Nanobody design against an Escherichia coli LysR family transcriptional regulator

Target sequence: MMKIEPSILPSLAWFALIVRAGSFSIAASEMGITRAALSQNLKSLEERLNTKLIYRTTRNMSLTEEGQRLYEVLVSALGQIDDAL

Starting nanobody, numbered sequentially like the target: EVQLVESGGGLVQPGGSLRLSCAASDYLSSFFQVGWYRQAPGKGREFVAAILSSGSTLYADSVKGRFTISRDNSKNTVYLQMNSLRAEDTAVYYCAALSRGSPGYFYWGQGTQVTVSS

In silico complex, binder last:
């Protein structure tokens, strides 16, 4: 049985898309939502995990070690799901 | 400091092919991910394709089956083979890399123009 609540799964997918895009602006544009909504979603995810995943400044973002580890797992998992469908 | 230099852009007819190159100033093993992004006139930059250090590849839905990302570690270069090009593929193509480290940073190239026109 998974210990992760199902309600966190959309936020994990959004996190993976932010990292893939390399920018909050690019990710928000691709998803058709505001940067503020995306940033709020990430902040909520980090609070639920009690872990910082992304550092950002006005013009830059970078991944924490935890963020890199999580992204690597998410890309693998999402890729396996895509392969099964 | 990481530098990424794109090359291989140009003018091509619909249905044609181009291969883009991204030469990195550091070993590819120092990056977790290297990818291609594009920006068409008047639009935001969007993801195209990426290759992870594991060798796994990611593609935007709009390019799947037409574009192929690959790498040559001995040349510190990542390639984007673009086939069956369409007018909507016209854009400046940017290389970007996510470094390994704590933290990992994104680095961006200056871009190379691809124009698909009759």
């Amino acid at each position: 049985m998974m210990k992760i609540e199902p309600s966190i799964l959309p936020s994990l997918a959004w996190f993976a898309l932010i990292v893939r895009a390399g920018s909050f602006s690019i990710a928000a544009s691709e998803m058709g939502i505001t940067r503020a909504a995306l940033s709020q979603n990430l902040k909520s995810l980090e609070e639920r995990l009690n872990t910082k995943l992304i550092y950002r400044t006005t013009r830059n973002m970078s991944l924490t070690e935890e963020g890199q580890r999580l992204y690597e797992v998410l890309v693998s998992a999402l890729g396996q799901i895509d392969d099964a469908l | 400091e990481v530098q990424l230099v794109e090359s291989g852009g140009g003018l091509v007819q619909p249905g044609g092919s181009l291969r883009l190159s991204c030469a990195a100033s550091d070993y590819l093993s120092s990056f977790f991910q290297v990818g291609w992004y594009r920006q068409a006139p008047g639009k935001g930059r969007e993801f195209v394709a990426a290759i992870l250090s594991s060798g796994s590849t990611l593609y935007a839905d709009s390019v799947k089956g037409r574009f192929t990302i690959s790498r040559d570690n001995s040349k510190n270069t990542v390639y984007l083979q673009m086939n069956s090009l369409r007018a909507e593929d016209t854009a400046v193509y940017y290389c970007a890399a996510l470094s390994r480290g704590s933290p990992g940073y994104f680095y961006w190239g200056q871009g190379t123009q691809v124009t698909v026109s009759s």

All structures and binding effects described here are computed estimates that only experiments could confirm.

In round 1, S30→R rendered the binder neither more nor less potent in predicted binding. Neither side chain at this CDR1 position made steady contact with the target. A salt bridge appeared elsewhere, between binder K64 and target D82, without apparent benefit. The starting sequence remained the working design.

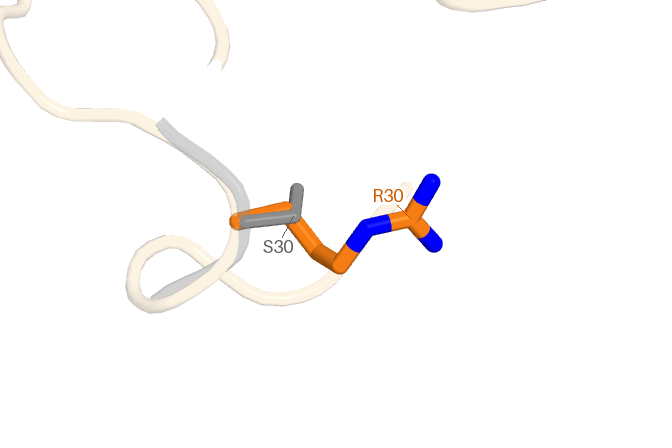
S30→R, with no target residue near enough to draw; close-ups show the old side chain in gray, the new one in orange and target residues in blue. In every panel, a dashed line is a polar contact in that particular model; the text goes by what most predictions agree on, which may be fewer bonds.

Round 2 combined L98→F, G104→D and F106→P in CDR3, which decreased predicted affinity. F98 settled against target G22, but D104 lost the backbone hydrogen bond that glycine had made with target L63. F106 had rested on target V19, G22 and M61, whereas proline only grazed G22 and N60. The binder shifted on the target, and all three substitutions were dropped.

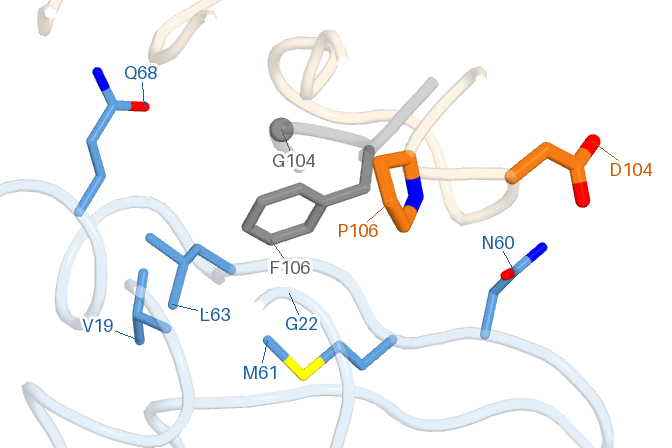
F106→P and G104→D beside target V19, G22, N60, M61, L63 and Q68.

In round 3, F32→I, L58→F and G101→S were together predicted to be favorable. In CDR1, I32 kept the phenylalanine's contacts with target Y71 and E72 and added Q68. In CDR2, F58 stayed on target V75 but exchanged R20 for G79. S101 preserved the backbone hydrogen bond to target Q68, and neighboring S102 came to rest on target E65. This became the working design, although the round alone could not assign the credit.

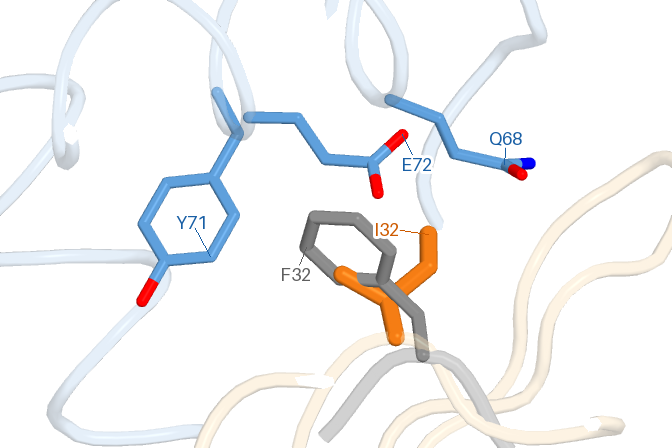
F32→I with target Q68, Y71 and E72.

Round 4 introduced S53→A and S101→V, leaving the binder less potent in the model. A53 gave up a marginal contact with target E72. V101 still bonded to target Q68 through its backbone, but binder S102 and P103 came away from target E65 and S62. The branched valine may have distorted the loop. Neither substitution was kept.

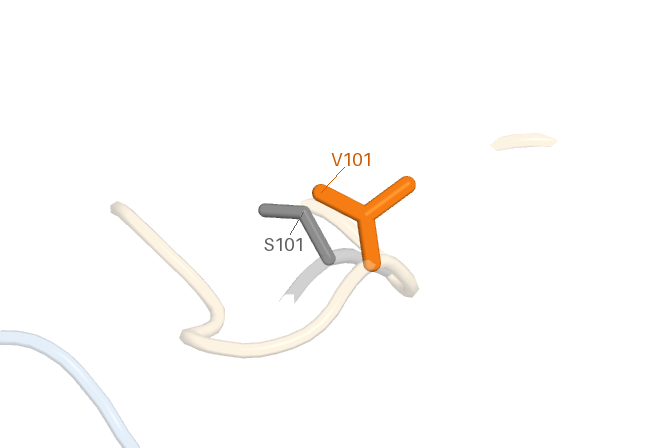
S101→V, with no target residue near enough to draw.

Q33→R and S102→R, in round 5, sharply decreased computed affinity and were discarded. Binder Q33 had hydrogen-bonded to target Y71 and the backbone of R20, while S102 had lain against target E65. The variant could not be placed reliably on the target, so its contacts offered no explanation. Arginine may simply have been too long for one or both sites.

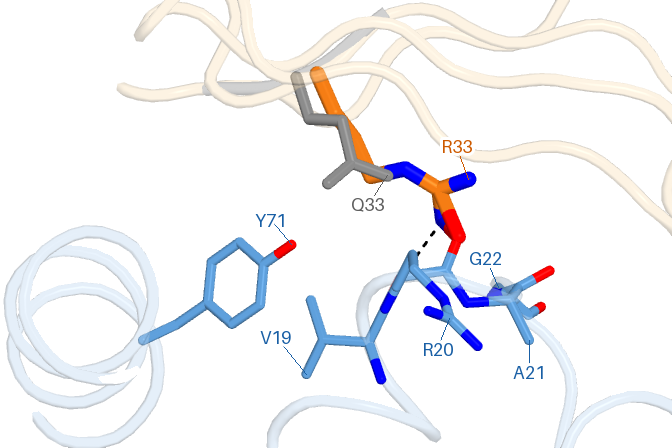
Q33→R with target V19, R20, A21, G22 and Y71.

For round 6, the prediction for S53→A, S102→G and F106→S was strongly unfavorable. Again no dependable binding arrangement emerged. The substitutions removed side chains that had brushed target E72, lain against E65 and covered V19, G22, M61 and L63, respectively. Losing the large hydrophobic ring was a plausible cause, though it was not tested alone. The working design stood.

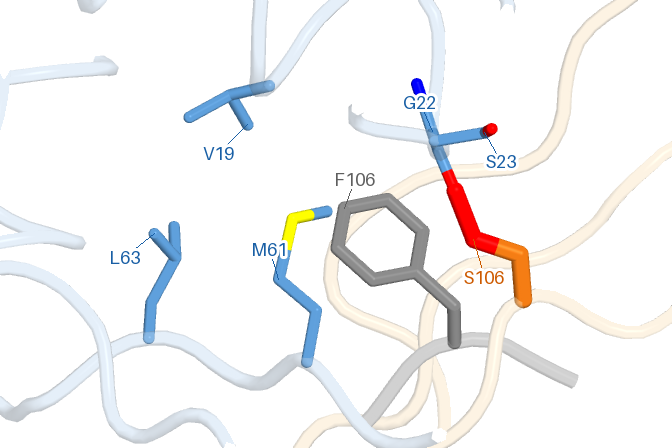
F106→S with target V19, G22, S23, M61 and L63.

Round 7 tested G104→D alone, and it made the modelled binder far less potent. Aspartate kept the backbone hydrogen bond to target L63 and even packed against that residue, yet binder S101, S102 and P103 lost their hold on target Q68, E65 and S62. The loop probably needed glycine's small size or backbone freedom to lie flat here, and an acid near target E65 may have added repulsion. G104 was retained.

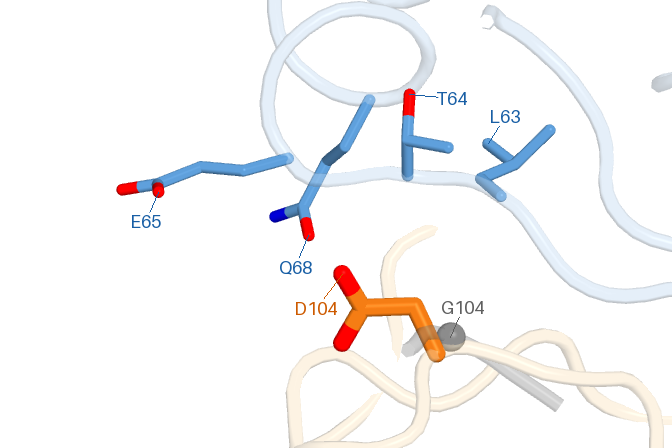
G104→D with target L63, T64, E65 and Q68.

In round 8, Y105→E did not appreciably alter predicted affinity. The CDR3 tyrosine had leaned on target S62, which glutamate only skimmed, suggesting that this contact contributed little. Y105 stayed.

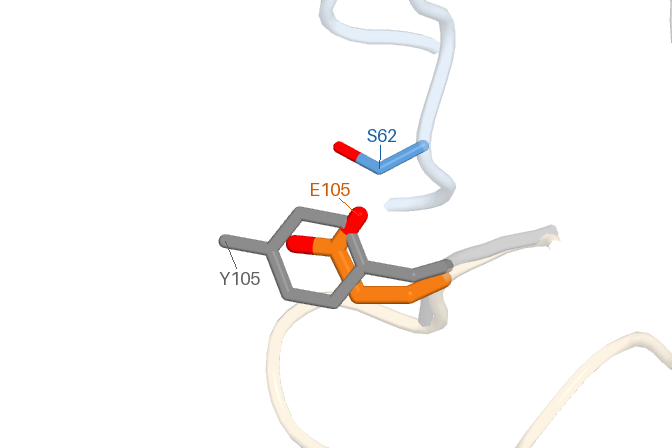
Y105→E beside target S62.

Round 9 paired S101→H with F106→S, and the computed effect was strongly unfavorable. H101 lost the bond to target Q68, and binder S102 and P103 again left their partners. S106 hydrogen-bonded to the backbone of target G22 and, through its own backbone, to N60, but no longer covered the hydrophobic patch. The new polar contacts apparently could not offset these losses, and the pair was rejected.

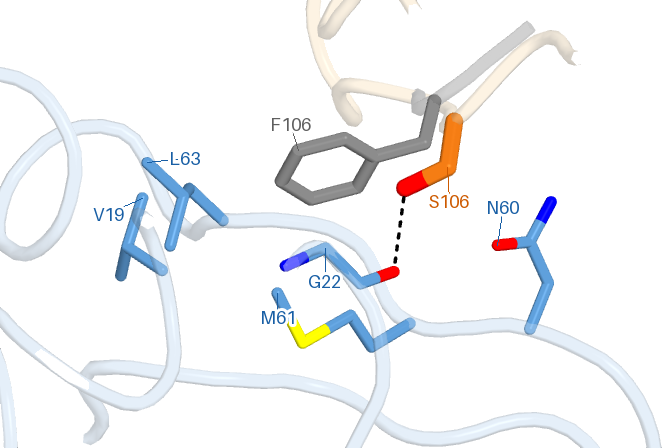
F106→S with target V19, G22, N60, M61 and L63.

In round 10, F58→L and S101→G rendered the binder more potent in the prediction. L58 regained target R20 in place of G79 and kept V75, while G101 maintained the bond to target Q68. Binder Q33 also packed against target Y71, and F106 formed a backbone hydrogen bond with target M61. Both substitutions restored starting residues, so this new working design differed from the start only by F32→I. That isolated the isoleucine as beneficial, perhaps because its compact shape fitted better against the target helix.

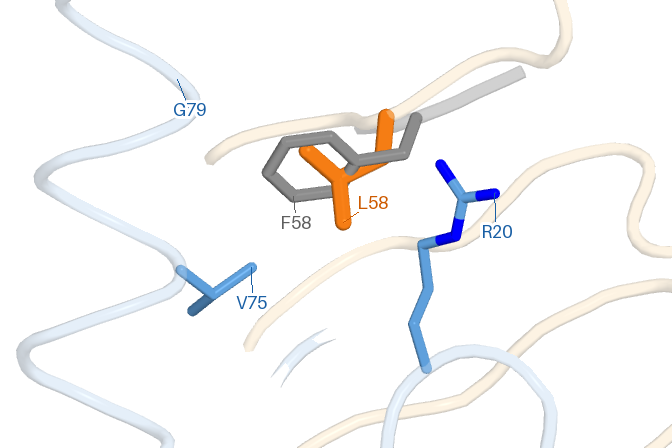
F58→L with target R20, V75 and G79.

L58→I, in round 11, left computed affinity about the same. Isoleucine held target V75 but lost R20, which suggested that an aliphatic contact with V75 was enough here. The working design kept L58.

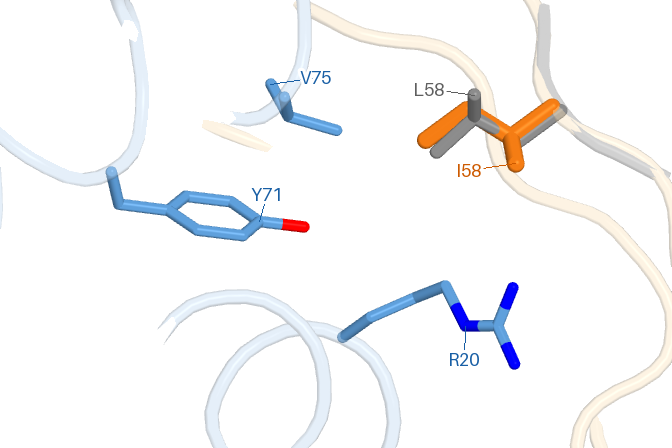
L58→I with target R20, Y71 and V75.

Round 12 brought R100→K, G104→I and Y107→N into CDR3, a combination predicted to be strongly unfavorable. R100 had formed a salt bridge with target E72, but lysine, despite the same charge, only brushed Q68. I104 pressed on target L63 and Q68 without glycine's backbone bond, and binder G101 lost its bond to Q68. Position 107 made no steady contact either way. The result agreed with a need for glycine at 104, though the lost salt bridge may also have mattered. Nothing was carried forward.

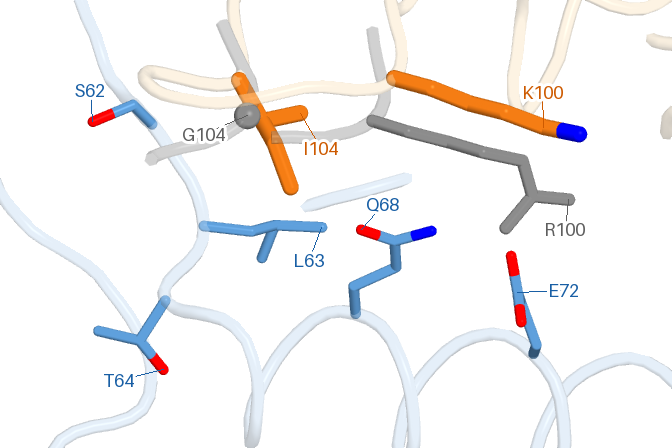
G104→I and R100→K with target S62, L63, T64, Q68 and E72.

In round 13, R100→L, G101→Y and F106→L made the modelled binder far less potent. The original residues had supplied the salt bridge to target E72, the backbone bond to Q68 and the packing on G22 and M61. The variant had no trustworthy placement, so the loss could not be traced to any one substitution, and all were set aside.

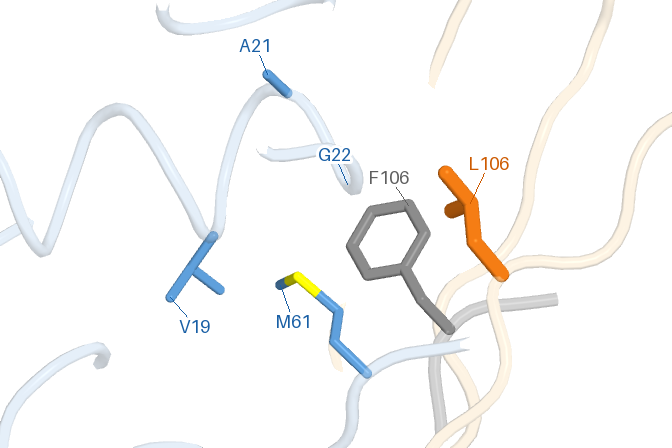
F106→L with target V19, A21, G22 and M61.

Round 14 tested L52→M in CDR2, which increased predicted affinity. Leucine had packed on target V75 alone, whereas methionine also reached Y71, and neighboring S53 gained a hydrogen bond to target E72. The longer, flexible side chain seemed better able to span this hydrophobic stretch of helix. M52 entered the working design.

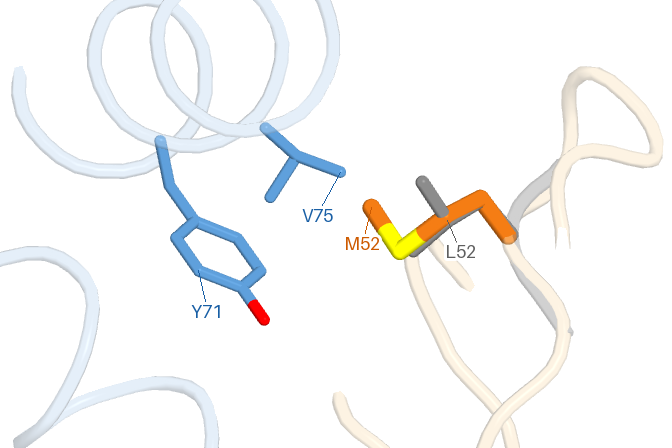
L52→M with target Y71 and V75.

In round 15, S102→K with F106→N was strongly unfavorable in the model. K102 replaced serine's hydrogen bond to target E65 with a salt bridge. N106 bonded to the backbone of target G22 but gave up the packing on V19, G22 and M61, and binder S53 lost its bond to target E72. As in round 9, polar contacts seemed a poor exchange for the phenyl ring, although lysine could have shared the blame. Neither was adopted.

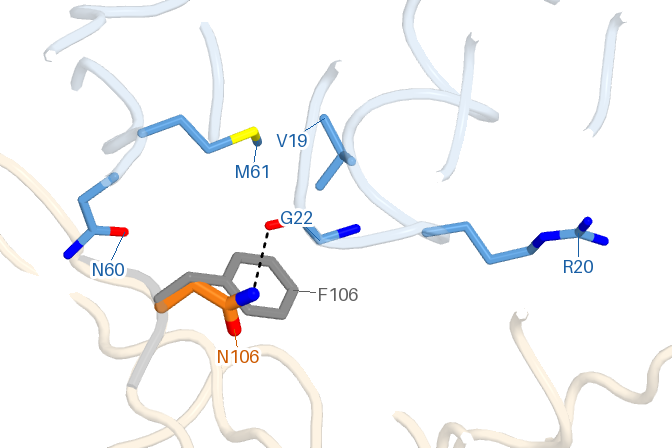
F106→N with target V19, R20, G22, N60 and M61.

Round 16 combined I32→Y and M52→L, greatly decreasing computed affinity. Y32 hydrogen-bonded to target Q68, but both substituted positions lost contact with target Y71. So did binder L98, and the R100 salt bridge and S102 hydrogen bond also disappeared. Undoing the methionine probably explained part of the drop, and a bulky ring at 32 may have added to it. The working design was unchanged.

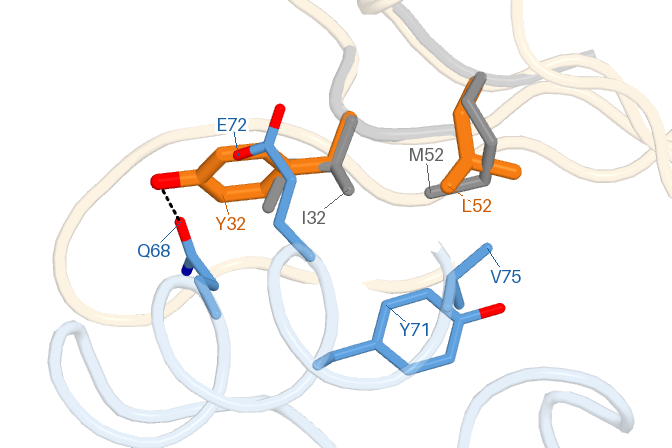
I32→Y and M52→L with target Q68, Y71, E72 and V75.

The best design was that of round 14, carrying F32→I and L52→M. It was predicted to bind far better than the start, with a confidently modelled interface.

Final sequence: EVQLVESGGGLVQPGGSLRLSCAASDYLSSFIQVGWYRQAPGKGREFVAAIMSSGSTLYADSVKGRFTISRDNSKNTVYLQMNSLRAEDTAVYYCAALSRGSPGYFYWGQGTQVTVSS

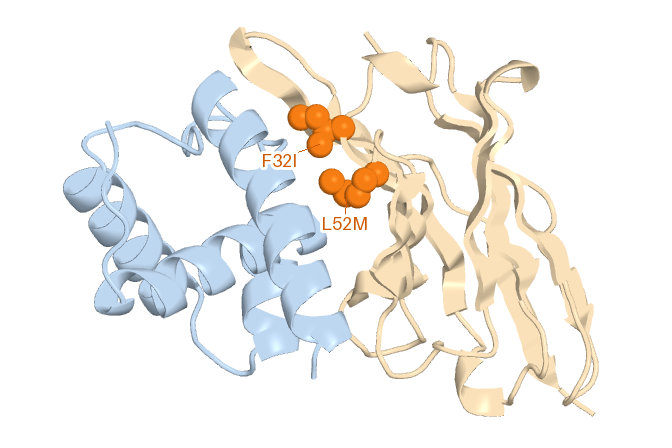
The final complex, with the target in pale blue, the binder in pale orange and side chains that differ from the start as orange spheres.

Overall, the predictions favored hydrophobic, nonaromatic side chains along the target helix bearing Q68, Y71, E72 and V75: isoleucine at binder position 32, methionine at 52, and leucine or isoleucine at 58. Binder Q33 hydrogen-bonded to target Y71, while S53 and R100 engaged target E72. Framework residues Y37, R45, E46, F47 and W108 covered target R20, A21, G22, I26 and E30, but were never varied.

In CDR3, the predictions favored glycine at 104 against target L63, small residues at 101 and 102 beside target Q68 and E65, and phenylalanine at 106 over target V19, G22 and M61. Positions 30 and 105 tolerated the substitutions tried. The changes to avoid were a side chain at 104 and, on the evidence of combined substitutions only, bulk at 101, replacement of R100 or F106, and new polar contacts gained at the expense of hydrophobic packing.